Researcher: Which surface of the target does this antibody Fv cover? The target is FliS, a flagellar secretion chaperone from Bacillales.

Target sequence: MGARTSAAAYQQNAFQTASPGELTLMLYNGCLKFIRLSVNAVEKNDYEAKNINVTKAQKIIRELMVTLRVENETTQQMLQLYDFAYDALVRANINNDVNALEEAASIITDFRDTWKEVIMIDRKQRHGSGVNR

Starting design: VH: QVQLVQSGAEVKKPGASVKVSCKASGYTFTSHAMNWVRQAPRQGLEWMGMIIPLAGLTRYAQKFKDRVTMTRDTSTSTVYMELSSLRSEDTAVYYCARSSRKVLLPSGMDYWGQGTLVTVSS VL: DIVMTQTPLSLSVTPGQPASISCRSSESLVYFGNLSYLYWYLHKPGQPPQLLIYLVSNRASGVPDRFSGSGSGTDFTLKISRVEAEDVGVYYCMQTKSDQLTFGGGTKVEIK

Computed backbone of the complex, before any changes:
């Protein structure tokens, strides 16, 4: 088992080294990227680019909703927040509404930042417990 | 600076309702959930529920779910807690308390209002 | 609901001496991210409650380093390395693992 933490394990390529938490962060960051591109497109009156990027953001939110295991009020509220963000993107797409885009981004940013903090605290507690504080 | 300012003390008769307000300032109101916590005389702290102001989503403690309603007004950055069918046991100090985050899990409650005394007596 | 049991109920401490407060939950508080969702609050006389420790061991902003938290799963401890007069009040543990947030019964800390 010590060999499984070998140099090969540490040098995995980006696809192989992404933990489940890191894959979730990639989805949040991807969604936020497409929302930012949508804002830029609206500001330039580029409605085709806006529709493409809003649609990509919506697909990511749909994936987050489909893969979420709803088992309590907390996860039900997470689902409702994803749905709220999705609906804000629908309104934004119809009305070219930058405020609705930013509303959706606010929700996804809070998910991303919360997930980052949880991952960071978990790593600190596991790796710093005996040696590094 | 984050501030939560609550409405003043209230005296109510059994069977009545009370609506306590909590006005938030110093942060983006819709970025944080708001909790309500009470403390009856000689008792500990008791969580009553929370509201996520952006979406208006609520979660109530099971004990209160049939009597409590939490609402918000985003234009005034204010949350409200209404408790109906009051009993003498509902005499308590009621606090609003901001969650450090609005999504995933309720985090700790990092800022608290000054408290509102509600007295229920015949 | 998750029951949070604190011991002792009260604690009388000579200034400058350490204090230790225990909190036990009726079920594991491990949840998202493999973290224990356990918090500590101090309710000083005449003030609203204040957050001391979040997620077992992390001090909230402005909290002195004489306060420390530890534990995991179901057993948690708050330690004050040197109790000062300003530390008087009732200490509560609280969990957010469940949809139903619950506090411990409280531990009153007094100065001898």
């Amino acid at each position: 088992m010590g060999a499984r933490t070998s140099a090969a394990a540490y040098q995995q390529n980006a696809f192989q080294t992404a933990s489940p938490g890191e894959l979730t962060l990639m989805l949040y960051n991807g969604c936020l990227k497409f929302i930012r591109l949508s804002v830029n497109a609206v500001e330039k009156n580029d409605y085709e680019a806006k529709n493409i990027n809003v649609t990509k953001a919506q697909k990511i939110i749909r994936e987050l909703m489909v893969t979420l295991r709803v088992e309590n009020e907390t996860t039900q509220q997470m689902l409702q927040l994803y749905d709220f963000a999705y609906d804000a993107l629908v309104r934004a797409n119809i009305n070219n509404d930058v405020n609705a885009l930013e509303e959706a981004a606010s929700i996804i940013t809070d998910f991303r930042d919360t997930w980052k903090e949880v991952i960071m605290i978990d790593r600190k507690q596991r790796h710093g417990s005996g040696v590094n504080r | 600076q984050v501030q939560l300012v609550q409405s003043g003390a209230e005296v109510k008769k059994p069977g009545a309702s009370v609506k306590v307000s909590c006005k938030a300032s110093g942060y983006t109101f819709t970025s944080h959930a708001m909790n309500w916590v009470r403390q009856a005389p000689r008792q500990g702290l008791e969580w009553m529920g929370m509201i996520i102001p952006l979406a208006g989503l609520t979660r109530y403690a099971q004990k209160f779910k049939d009597r409590v309603t939490m609402t918000r007004d985003t234009s005034t950055s204010t949350v409200y807690m209404e408790l109906s069918s009051l009993r003498s046991e509902d005499t308590a100090v009621y606090y609003c308390a901001r969650s450090s985050r609005k999504v995933l899990l309720p985090s700790g409650m990092d800022y608290w209002g000054q408290g509102t005394l509600v007295t229920v007596s015949s | 609901d998750i029951v949070m049991t604190q011991t002792p109920l009260s604690l009388s401490v000579t200034p400058g001496q350490p204090a230790s407060i225990s909190c036990r939950s009726s079920e594991s508080l491990v949840y998202f991210g493999n973290l224990s969702y356990l918090y500590w609050y101090l309710h000083k006389p005449g003030q609203p409650p204040q957050l001391l420790i979040y997620l077992v061991s992390n001090r909230a902003s402005g909290v002195p380093d004489r306060f420390s938290g530890s534990g995991s799963g179901t057993d948690f401890t708050l330690k004050i390395s040197r109790v000062e007069a300003e530390d008087v009040g009732v200490y509560y543990c609280m969990q957010t693992k469940s949809d139903q947030l619950t506090f411990g019964g409280g531990t009153k800390v007094e100065i001898k």

Modeller: It covers a mostly helical face, where hydrophobic residues such as Leu81, Phe84, Trp115 and Val118 lie among polar and acidic ones, along with the loop at Glu71 and Asn72. Every structure and binding effect here is predicted by computation, not measured. Binder residues carry H: for the heavy chain or L: for the light chain, target residues have no prefix, and numbering is sequential along each chain. Each candidate is made from the template, meaning the best design so far.

Researcher: What does L:Leu35Tyr do in CDR-L1?

Modeller: It brings a large predicted loss. The leucine rests against Val118, Ile121 and Asp122, whereas with tyrosine the binder cannot be placed reliably, so there are no new contacts to read. The longer, rigid ring may not fit where leucine does. The starting design remains the template.

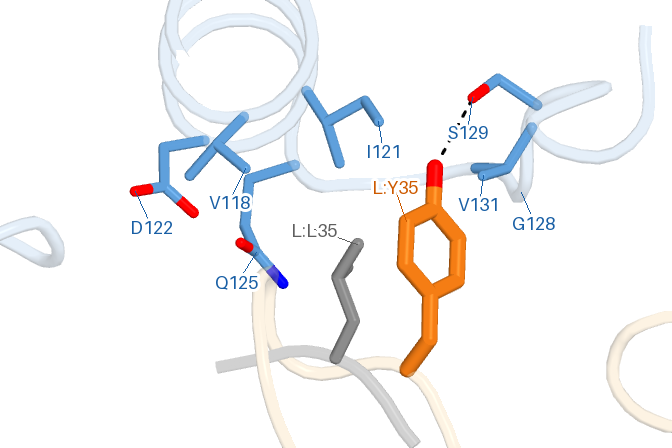
L:Leu35Tyr, with the old side chain gray, the new one orange, and target residues including Val118, Ile121 and Asp122 blue. Here and below, any dashes link polar atoms that lie close in one sampled model; the text goes by what most predictions agree on, which may be fewer bonds.

Researcher: And L:Asp99Glu, in CDR-L3?

Modeller: That candidate is a far poorer predicted binder. Aspartate lies against Asn72 and Glu73 and, despite the nearby like charge, hydrogen bonds to the backbone of Glu73 and Thr74 and to the Thr74 side chain. Glutamate yields no dependable model of the complex. Since the charge is unchanged, I infer that the extra methylene spoils the geometry of those bonds.

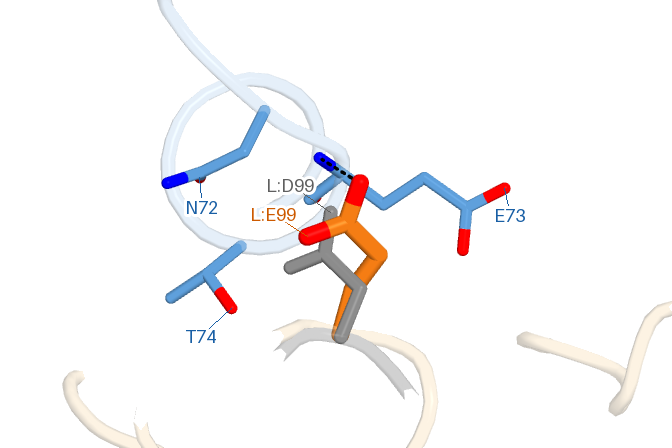
L:Asp99Glu beside the target's Asn72, Glu73 and Thr74.

Researcher: How does H:Arg59Ala fare in CDR-H2?

Modeller: The predicted effect is strongly negative. Arginine stretches along Glu73, Thr74 and Gln77, hydrogen bonding to the latter two. Alanine has neither the reach nor the side-chain donors, which plausibly explains why the binder's position becomes uncertain. Arginine stays.

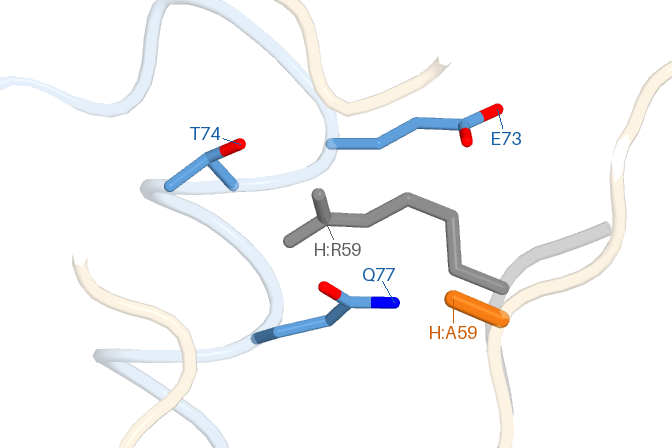
H:Arg59Ala with Glu73, Thr74 and Gln77 of the target.

Researcher: What about L:Tyr37Asn in CDR-L1?

Modeller: It is predicted to diminish binding. Tyrosine only grazes Val118, and asparagine has no consistent contact. Elsewhere, H:Ile52 and H:Val103 shift from Leu81 to Gln77 and Thr114 respectively, H:Ala55 leaves Phe84, and L:Asn34 gains a backbone hydrogen bond to Asp122. The ring may act indirectly, by supporting the surrounding loops. The template keeps it.

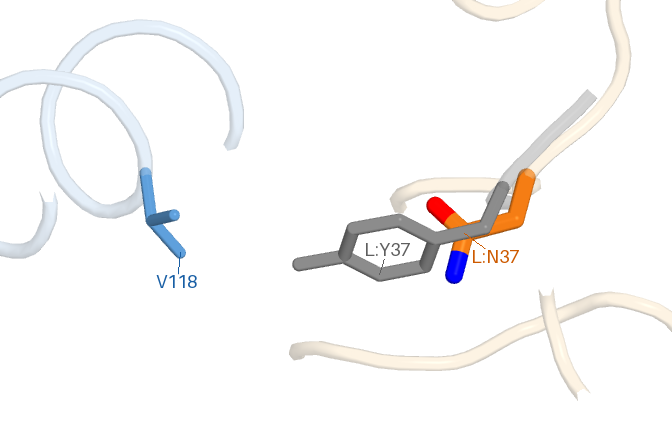
L:Tyr37Asn near the target's Val118.

Researcher: In the same loop, what comes of L:Gly33Phe?

Modeller: A predicted gain. Glycine hardly reaches Val118 and Asp122, while phenylalanine settles against Trp115, Val118 and Ile119. Covering that hydrophobic patch is the likely benefit. Hydrogen bonds also appear from H:Ser31 to Asp110 and from L:Tyr31 to Glu71, and L:Phe32 trades Trp115 for Thr75, though H:Ile52 loses Leu81 and H:Ala55 loses Phe84. This candidate becomes the template.

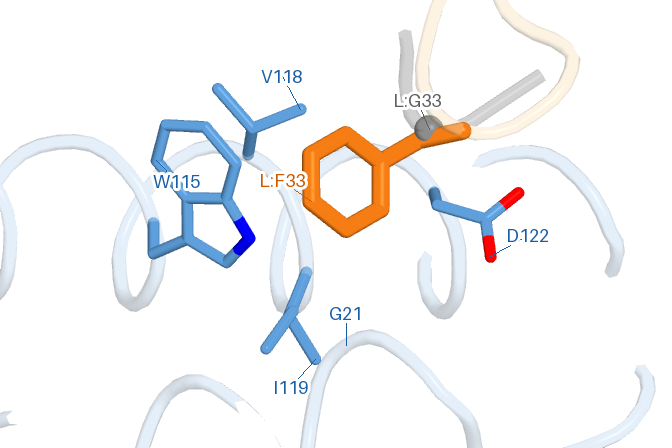
L:Gly33Phe among target residues including Trp115, Val118, Ile119 and Asp122.

Researcher: And L:Phe33Asp at that position?

Modeller: It is predicted to diminish binding sharply. The ring that covers Trp115, Val118 and Ile119 is gone, and no trustworthy arrangement of the complex emerges. A carboxylate is costly to strip of water against nonpolar side chains, and nearby Asp122 may repel it. Phenylalanine is carried forward.

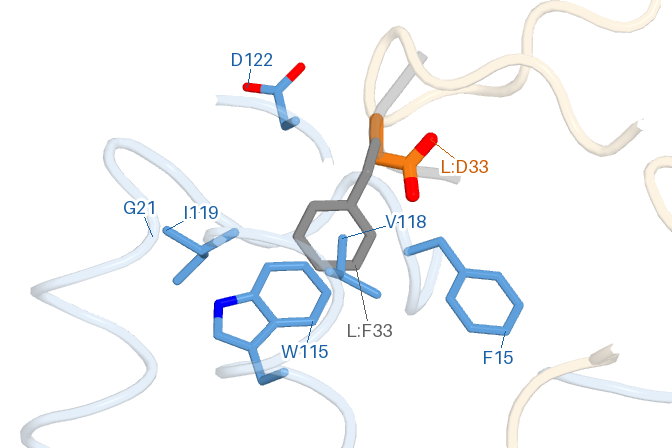
L:Phe33Asp with the target's Trp115, Val118, Ile119 and Asp122 in view.

Researcher: What does L:Tyr31Val do, also in CDR-L1?

Modeller: It makes a much poorer predicted binder. Tyrosine hydrogen bonds to Glu71 and Asn72, while valine holds no lasting contact, presumably because it is short and lacks a hydroxyl. H:Ser31 also lets go of Asp110, and H:Leu57 and H:Thr58 of Gln77. Packing gained at Leu81, Phe84 and Val118 does not compensate, so tyrosine stays.

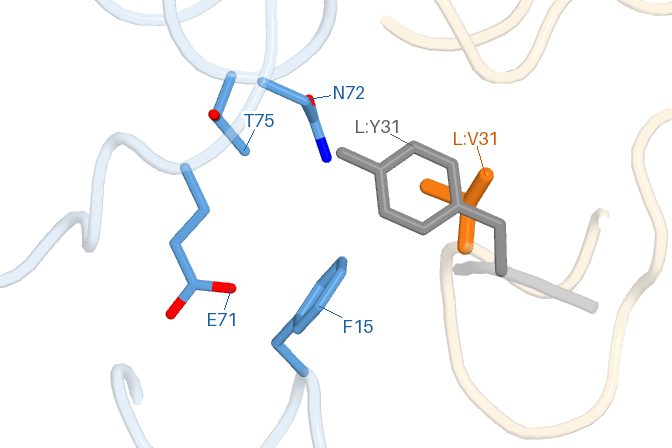
L:Tyr31Val alongside Glu71, Asn72 and Thr75 of the target.

Researcher: How about H:Thr58Val in CDR-H2?

Modeller: Predicted binding is about the same. Both residues hydrogen bond to Gln77 through their backbone, so replacing the side-chain hydroxyl with a methyl appears to matter little. The template retains threonine.

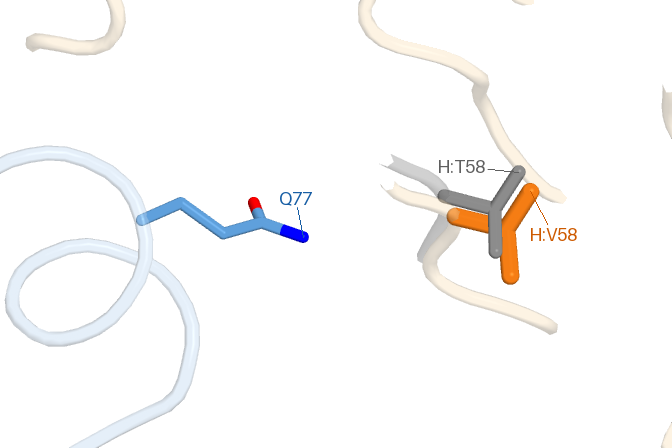
H:Thr58Val next to the target's Gln77.

Researcher: What happens with H:Lys102Ile in CDR-H3?

Modeller: The predicted effect is strongly positive. In the template, lysine simply leans on Asp110. Isoleucine keeps that contact, reaches Leu81 and makes a backbone hydrogen bond to Asp110. Around it, H:Met50 meets Gln77, H:Ile52 regains Leu81 and H:Ala55 regains Phe84, while H:Ser31 loses its bond to Asp110 and H:Leu57 and H:Thr58 part from Gln77. My reading is that an uncharged, branched side chain is easier to bury beside Leu81. This is the new template.

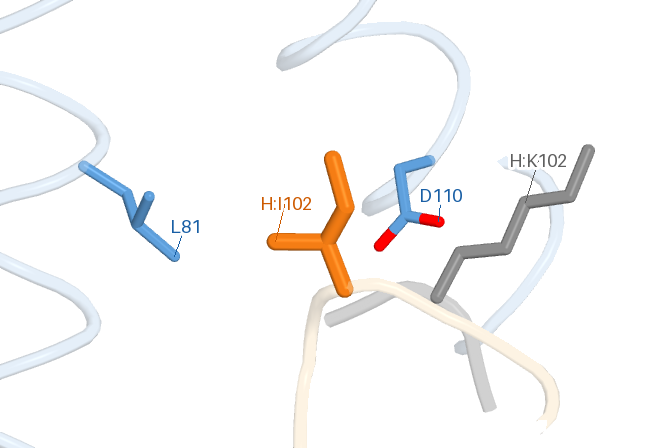
H:Lys102Ile with the target's Leu81 and Asp110.

Researcher: And H:Leu57Ile, back in CDR-H2?

Modeller: The predicted effect is roughly neutral. Either isomer lies against Gln80 and Leu81, so this spot seems to tolerate different branching. H:Leu105 loses touch with Met78 at no evident cost. The change is not carried forward.

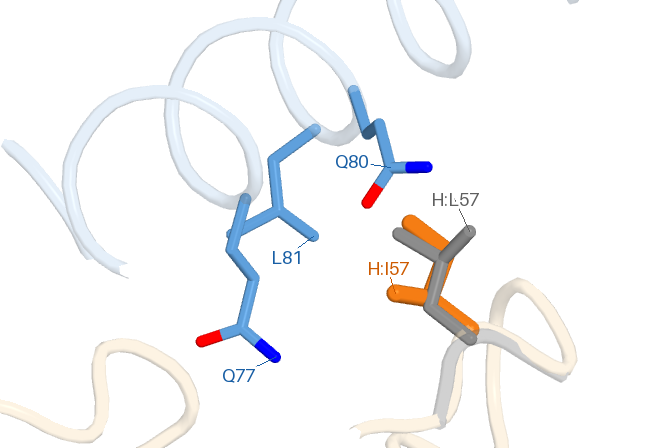
H:Leu57Ile near Gln77, Gln80 and Leu81 of the target.

Researcher: What does H:Ile102Arg give in CDR-H3?

Modeller: A predicted loss. Arginine preserves isoleucine's contacts with Leu81 and Asp110, and adds packing on Ile107, hydrogen bonds to Ser106 and a salt bridge with Asp110. Elsewhere, H:Thr58 regains its bond to Gln77 and L:Tyr54 meets Ile121, while H:Leu105 leaves Met78. These contacts do not explain the result. As lysine also trails isoleucine, partly burying a charge here may cost more than polar bonds repay. Isoleucine stays.

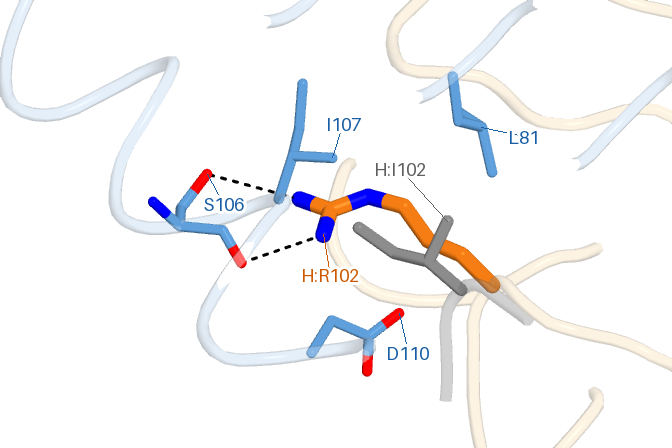
H:Ile102Arg amid the target's Leu81, Ser106, Ile107 and Asp110.

Researcher: How does L:Asn34Pro turn out in CDR-L1?

Modeller: Its predicted effect is negative. Neither residue engages the target consistently, yet L:Tyr31 loses its bond to Glu71, and H:Arg59 loses its packing on Thr74 and its bond to Gln77. Proline restricts the backbone and removes an amide hydrogen, so it may reshape the loop and shift the binder. The template is unchanged.

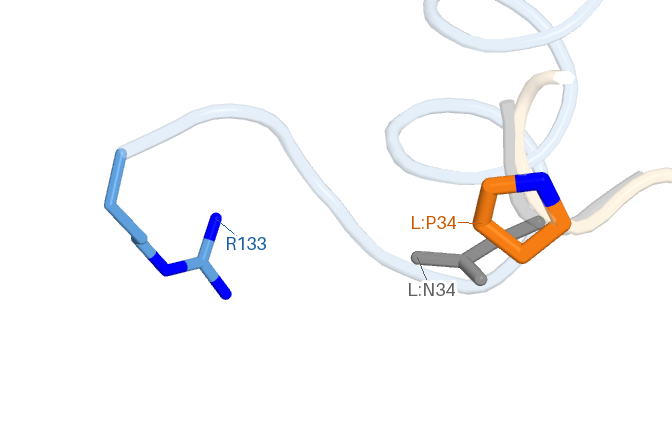
L:Asn34Pro with the target's Arg133.

Researcher: What about L:Asn58Asp in CDR-L2?

Modeller: This candidate is a poorer predicted binder. Both residues touch Ile121, aspartate adds a salt bridge with Lys124, and L:Tyr54 also meets Ile121. However, L:Asp99 loses its packing on Asn72 and its hydrogen bonds to Thr74. Those losses may outweigh the new charge pair, and asparagine is kept.

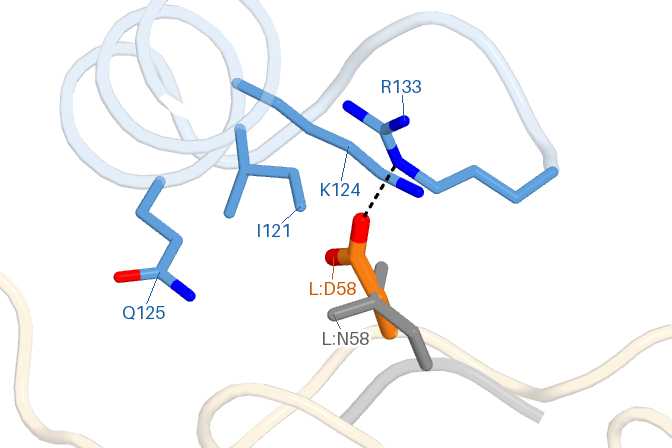
L:Asn58Asp beside target residues including Ile121, Lys124 and Gln125.

Researcher: And H:Ala33Gly in CDR-H1?

Modeller: Predicted binding is essentially unchanged. Neither alanine nor glycine has a persistent partner on the target. H:Met50 slips from Gln77 and H:Val103 from Thr114, apparently with little consequence. The template keeps alanine.

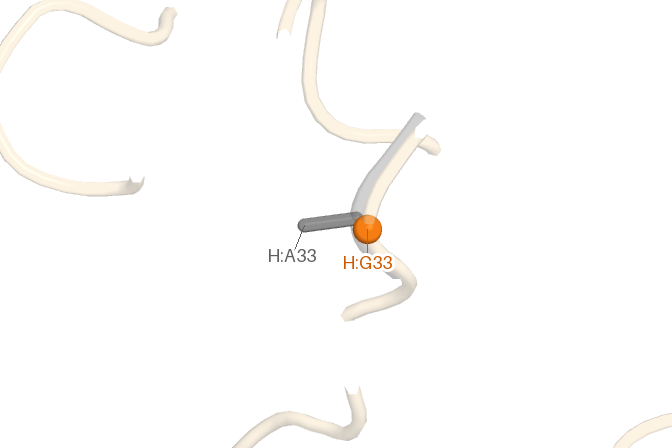
H:Ala33Gly, with no target residue close enough to be drawn.

Researcher: Which design comes out best overall?

Modeller: The one carrying L:Gly33Phe and H:Lys102Ile. It is a far better predicted binder than the start, and its interface is modelled with confidence.

Final design: VH: QVQLVQSGAEVKKPGASVKVSCKASGYTFTSHAMNWVRQAPRQGLEWMGMIIPLAGLTRYAQKFKDRVTMTRDTSTSTVYMELSSLRSEDTAVYYCARSSRIVLLPSGMDYWGQGTLVTVSS VL: DIVMTQTPLSLSVTPGQPASISCRSSESLVYFFNLSYLYWYLHKPGQPPQLLIYLVSNRASGVPDRFSGSGSGTDFTLKISRVEAEDVGVYYCMQTKSDQLTFGGGTKVEIK

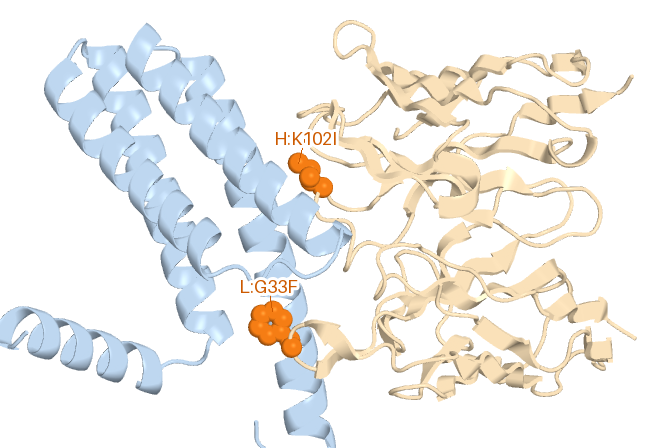
The whole final complex, with the target pale blue, the binder pale orange, and the side chains of L:Phe33 and H:Ile102 as orange spheres.

Researcher: So what does this target want from a binder?

Modeller: The predictions favor hydrophobic cover on two patches. At Trp115, Val118, Ile119 and Ile121, they favor an aromatic ring at L:33 and leucine at L:35. Around Leu81 and Phe84, they favor a branched, nonpolar residue at H:102, accompanied by the hydrophobic side chains of CDR-H2.

From Glu71 to Gln77, they favor polar groups with a particular reach: tyrosine at L:31, aspartate at L:99 and arginine at H:59. They also favor keeping L:Tyr37, although it has little direct contact, while H:33, H:57 and H:58 tolerate the modest changes tried.

They disfavor aspartate at L:33, tyrosine at L:35, positive charge at H:102 and proline at L:34. An added salt bridge is not sufficient grounds for a change, since those at H:102 and L:58 both come with predicted losses.